# Substitutions in a minibinder against an Immunity protein 35 domain

The surface this binder covers is a stretch of loop with short helical segments and a few strand residues around it, and it mixes hydrophobic side chains with polar groups. It belongs to an Immunity protein 35 domain-containing protein from Streptomycetaceae.

Target sequence: MIDREFAVRLVESQLEHQSPGQLRVAQVEEHELVWIVSYQSVEYMRTGDPAQMLVGTGPFLVDRVDGGLYSIGVLASTSGAWEADYRTRIRKTATRTAVDDLHDGLRRTTAARGRIFAMHDLRHKVPALTHPEVIEYITALQSGAVPARLVAISSRALVPELDPVLGVRTVQAGQHTTG

The starting design is a 68-residue minibinder: SSGLFLILPESMEDFVELLEVLFKRRGMPEEAAELIKKAKEAVKNEDYESAKKYLNELINIFFEMLKQ

On the target, the loop runs from M53 to T57, just after the helical residues P50, A51 and Q52. The site also takes in G73, V74, L75 and T78, along with V165 and R169 from farther down the chain. Each round makes one substitution in the binder and compares it with the baseline, the best design so far. All structures and changes in binding here are computed, not measured.

Round 1. F5H is predicted to weaken binding. It puts a smaller, more polar ring in place of a phenylalanine in the binder's N-terminal loop. Neither design can be placed reliably on the target, so contacts cannot explain the difference, and the starting design remains the baseline.

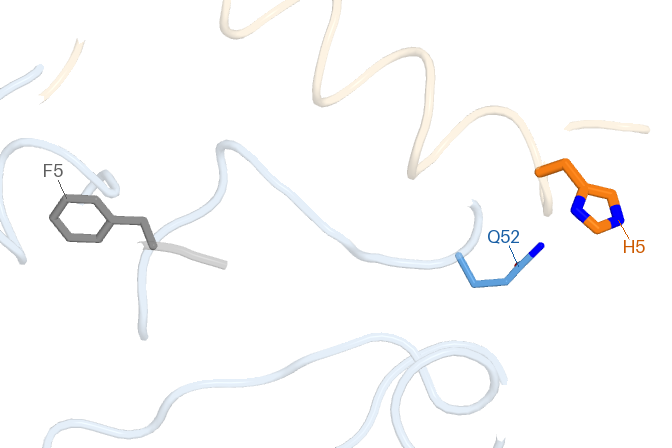
F5H near target Q52, with the old binder laid onto the new pose, the old side chain in gray, the new one in orange and the target residue in blue. Only one of the repeated predictions is pictured each time, with dashes for its possible hydrogen bonds; the text goes by what most predictions agree on, which may be fewer bonds.

Round 2. Following F5P, the modelled complex shows impaired binding. Again there is no trustworthy pose to inspect. Proline restricts the backbone, but what it shares with histidine is the loss of a large hydrophobic ring, which may be what this position needs. F5 stays.

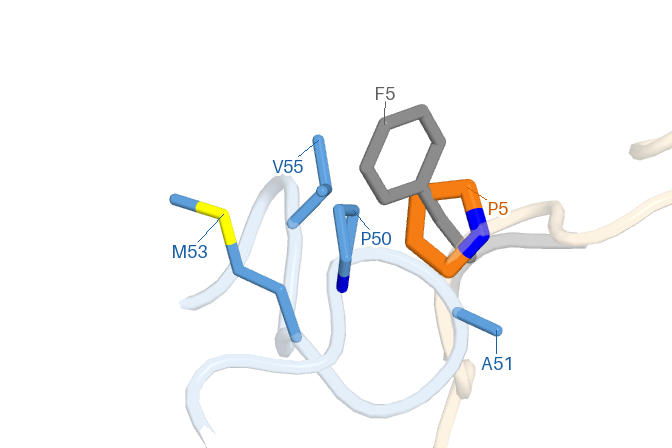
F5P with target P50, A51, M53 and V55.

Round 3. Under L8Q, predicted binding is worse. A polar amide replaces a hydrophobic side chain farther along the same loop. That suggests a preference for nonpolar character, although with both poses uncertain we cannot point to a lost contact. L8 is kept.

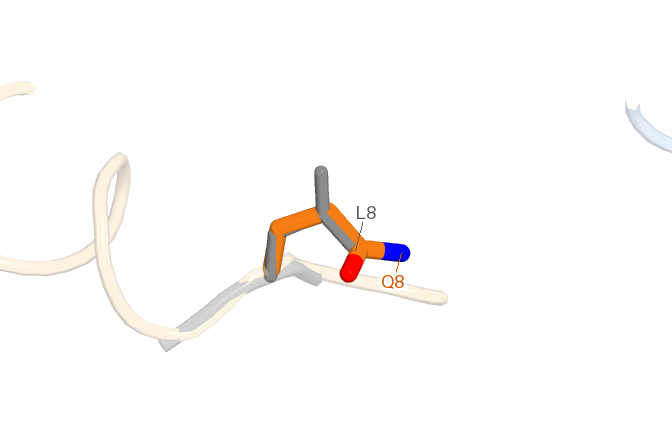
L8Q, with the old binder laid onto the new pose.

Round 4. The L18Y variant is expected to gain a great deal of affinity. With leucine at this position in its first helix, the binder has no well-defined placement. With tyrosine it settles, and the ring lies against target V74, L75 and T78. A broad aromatic face plausibly covers this mostly nonpolar patch better than leucine can, anchoring the helix. L18Y is carried forward as the new baseline.

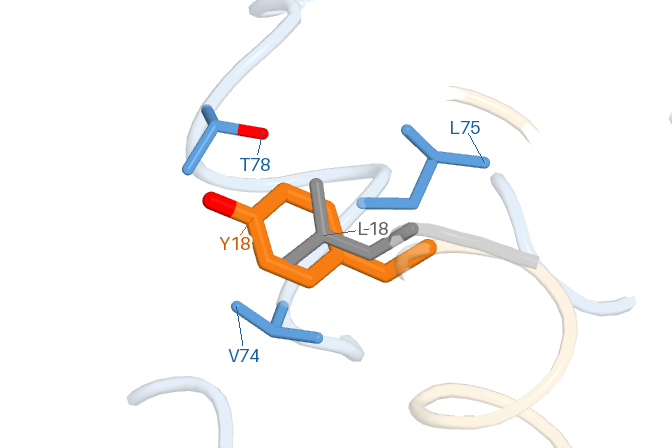
L18Y with target V74, L75 and T78.

Round 5. The calculation places D14W far below the baseline. Binder D14, a helical turn from Y18, rests against target G73 and forms a salt bridge with target R169. With tryptophan there, the pose becomes uncertain. The substitution both removes the negative charge and adds considerable bulk, and either could be responsible. D14 stays.

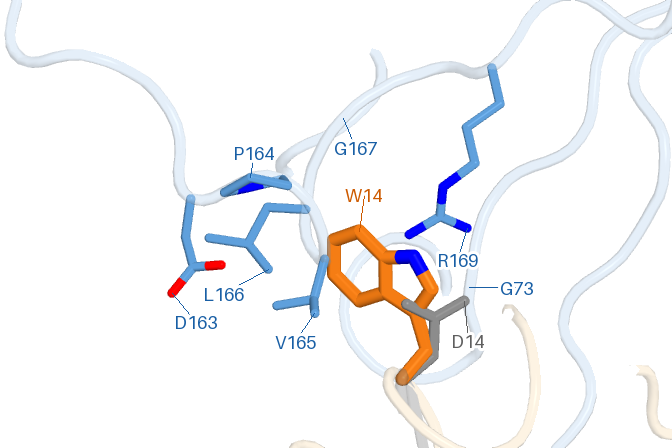
D14W laid onto the earlier design's pose, with target residues including G73, V165 and R169.

Round 6. For the L6V variant, the interface is predicted to bind about as well as before. Binder L6 makes main-chain hydrogen bonds to the backbone of target M53 and V55, and leans on target L54. Valine keeps all of this and adds packing against target Q52 and M53, with no evident benefit. Backbone pairing can survive a change of side chain, which probably explains the tolerance. The baseline keeps L6.

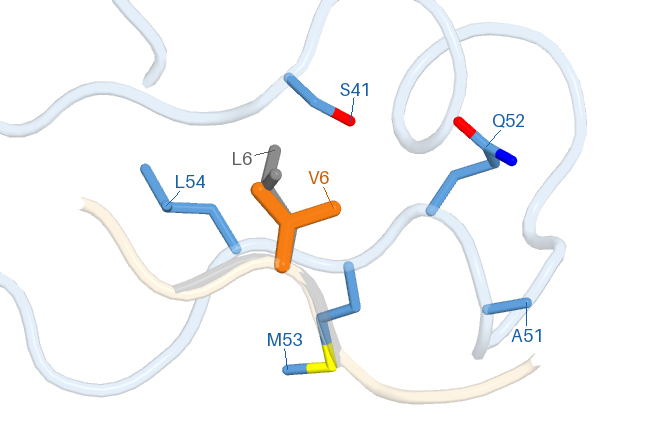
L6V with target S41, A51, Q52, M53 and L54.

Round 7. S11Y sharply weakens predicted binding. The small serine, early in the binder's first helix, sits against target T57, whereas the tyrosine variant finds no reliable pose. There may be too little room for so long a ring system where the helix meets the target loop. The substitution is dropped.

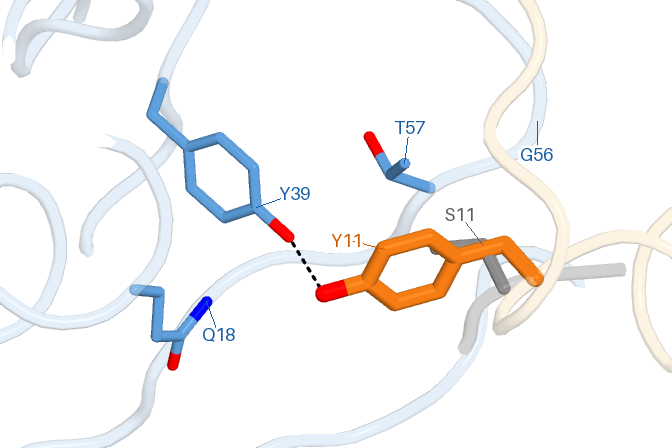
S11Y with target Q18, Y39, G56 and T57.

Round 8. Following L8V, the computed complex shows severely impaired binding. Binder L8 lies against target L54 and T57, and with valine the binder's placement is no longer clear. Valine is still hydrophobic, but it is shorter and branches next to the backbone. Taken with L8Q, this suggests that leucine's reach and shape matter as well as its nonpolar character. L8 stays.

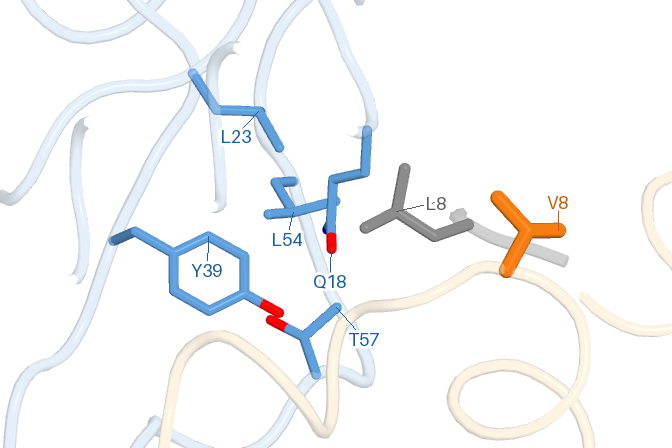
L8V laid onto the earlier design's pose, with target Q18, L23, Y39, L54 and T57.

Round 9. Under S11H, modelled binding is better. Histidine keeps the packing that serine has with target T57 and adds a hydrogen bond to it, while binder L8 loses its own contact with that threonine. The new bond plausibly outweighs the loss, and the compact polar ring may fit where tyrosine's larger one does not. The baseline becomes S11H+L18Y.

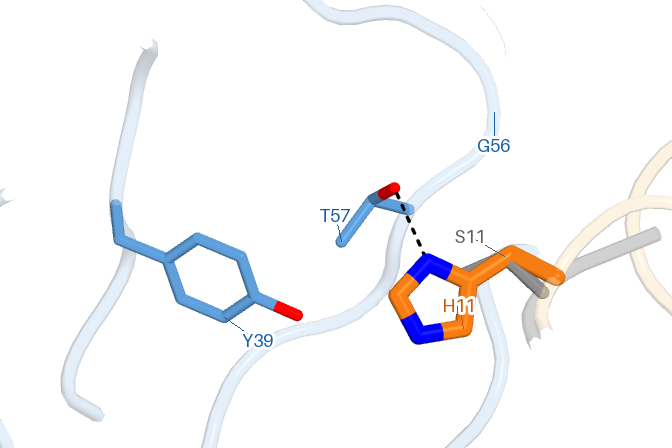
S11H with target Y39, G56 and T57.

Round 10. The G3L variant is predicted to lose much of its affinity. Binder G3 has no persistent contact with the target, yet the leucine variant cannot be placed with confidence. The contacts do not explain this result, and G3 is retained.

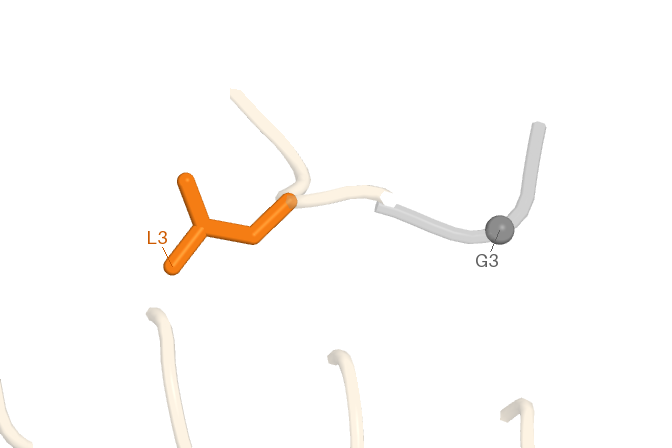
G3L, with the variant laid onto the earlier design's pose.

Round 11. The prediction puts H11L far below the baseline. Histidine both touches target T57 and hydrogen-bonds to it. Leucine's side chain cannot make that bond, and the variant has no dependable pose. Since serine supports a pose and tyrosine does not, the position seems to favor a polar side chain of limited size. H11 stays.

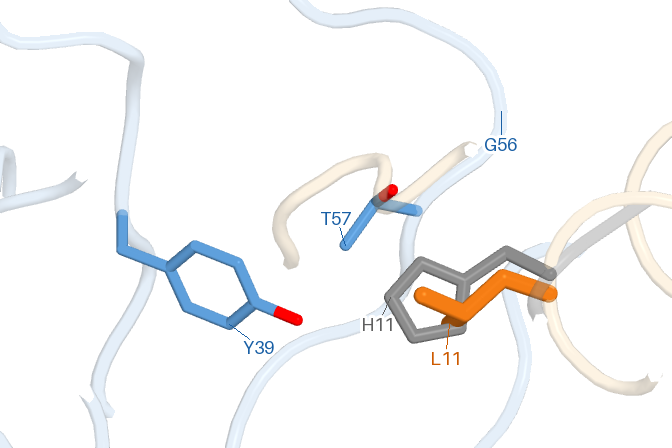
H11L laid onto the earlier design's pose, with target Y39, G56 and T57.

Round 12. For the E17N variant, the modelled interface binds far worse. Binder E17, in the first helix, lies against target V165, which the shorter asparagine only grazes. Glutamate's methylene groups can pack against a hydrophobic neighbor, so lost reach is a reasonable explanation, though the lost charge and asparagine's lower helix propensity could also contribute. E17 is kept.

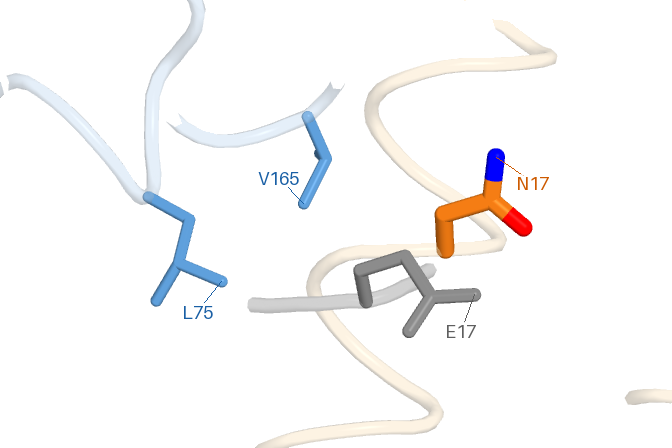
E17N with target L75 and V165.

Round 13. L6K improves predicted binding. Like leucine, lysine pairs its backbone with target M53 and V55 and rests against target L54. Its aliphatic stem can presumably stand in for leucine while the charged tip stays solvated, but the unchanged contacts do not account for the gain. The baseline becomes L6K+S11H+L18Y.

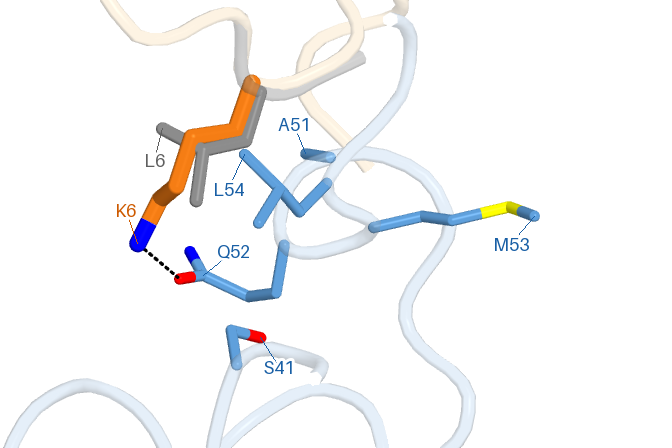
L6K with target S41, A51, Q52, M53 and L54.

Round 14. The L4T variant is expected to keep roughly the affinity of the baseline. Binder L4 only brushes target P50 and A51, and threonine does the same. With so little contact at this part of the loop, a smaller and more polar side chain apparently costs little. The substitution is not carried forward.

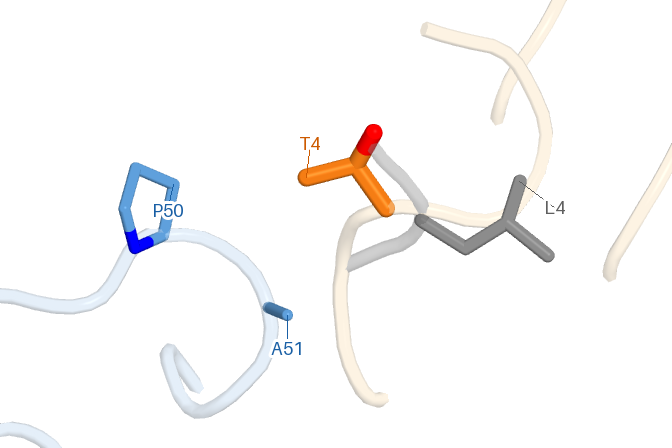
L4T with target P50 and A51.

Round 15. Y18L ranks far below the baseline in predicted binding. Restoring the starting leucine takes away the ring that covers target V74, L75 and T78, and the pose becomes uncertain again. Binder K6 and H11 evidently cannot compensate, which supports reading the tyrosine as an anchor. Y18 stays.

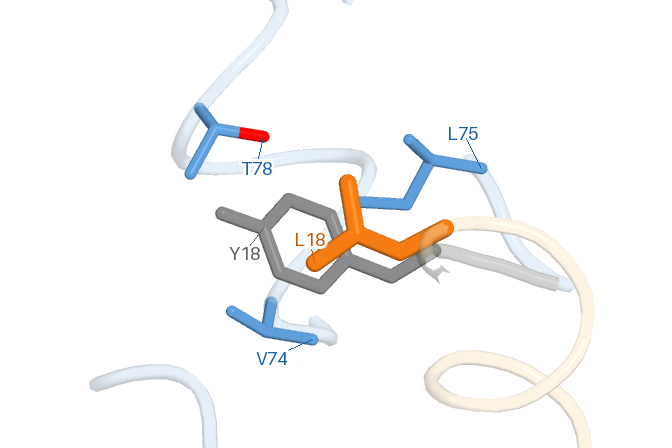
Y18L with target V74, L75 and T78.

Round 16. With G3L made on the present baseline, the computed interface binds about the same. Here glycine grazes target A51, while leucine settles against target P50 without an evident gain. The same substitution is very costly in round 10, and the two backgrounds differ only by L6K. Its effect therefore appears to depend on binder position 6, though the contacts do not show how. The baseline keeps G3.

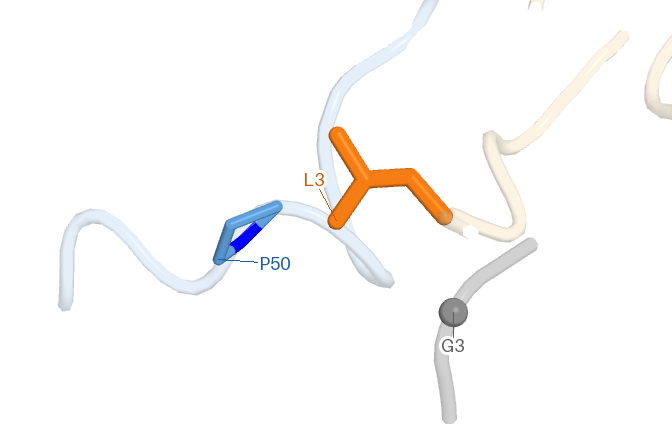
G3L with target P50.

Round 17. L4W is predicted to weaken binding greatly. Tryptophan, like leucine, makes only glancing contact with target P50 and A51. The losses lie elsewhere: binder I7 comes away from target V55, and binder H11 loses its hydrogen bond to target T57. Given that threonine is tolerated, the bulky indole probably shifts the loop and disturbs the contacts beyond it. L4 stays.

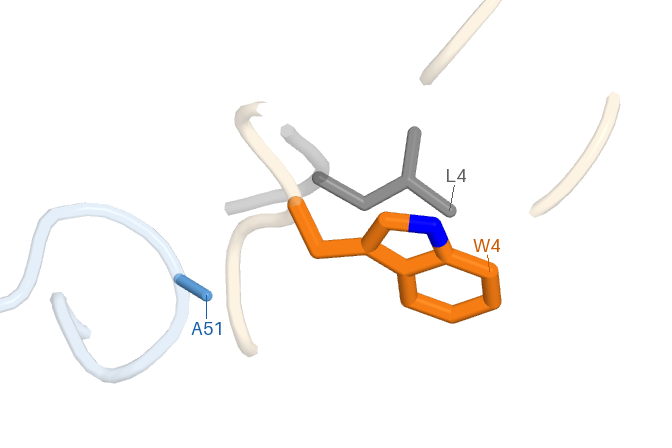
L4W with target A51.

Round 18. Following S1D, the modelled complex shows essentially unchanged binding. The binder's N-terminal serine just skims target A51, and aspartate makes no lasting contact at all. The tip of the chain seems to contribute little, and the baseline is left as it is.

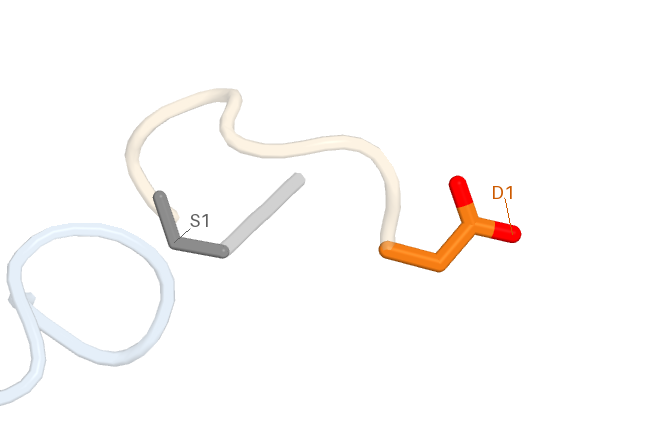
S1D, with the old binder laid onto the new pose.

The best design of the series is L6K+S11H+L18Y. It ranks far above the start in predicted binding, and its interface is modelled with confidence.

Final sequence: SSGLFKILPEHMEDFVEYLEVLFKRRGMPEEAAELIKKAKEAVKNEDYESAKKYLNELINIFFEMLKQ

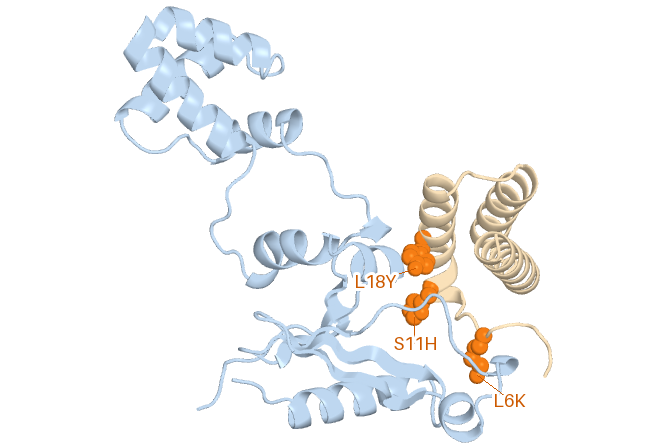
The whole final complex, with the target in pale blue, the binder in pale orange and the side chains that differ from the start as orange spheres.

The predictions favor a binder that engages this target with a loop and a helix together. In the loop, binder position 6 pairs its backbone with target M53 and V55. Lysine ranks best there, with leucine and valine about equal behind it. Hydrophobic side chains surround that pairing: binder F5 meets target P50, M53 and V55, binder I7 meets target V55, and binder L8 meets target L54. Phenylalanine at 5 and leucine at 8 outrank the alternatives tried.

Along the helix, the clearest predicted preference is for tyrosine over leucine at binder position 18, against target V74, L75 and T78. The models also favor a modestly sized hydrogen-bonding residue at 11 for target T57, with histidine the best tried. They prefer aspartate at 14, opposite target R169, and glutamate at 17, where it reaches target V165. Binder F15 lies on target V55 and G56, and binder V21 on target L75, though neither is varied here.

The predictions disfavor tryptophan at binder positions 4 and 14, histidine or proline at 5, a shorter or polar side chain at 8, tyrosine or leucine at 11, and asparagine at 17. Modest changes near the N-terminus, such as S1D and L4T, are tolerated. Added bulk at positions 3 and 4 calls for caution, because even a residue that hardly contacts the target can unsettle the modelled interface.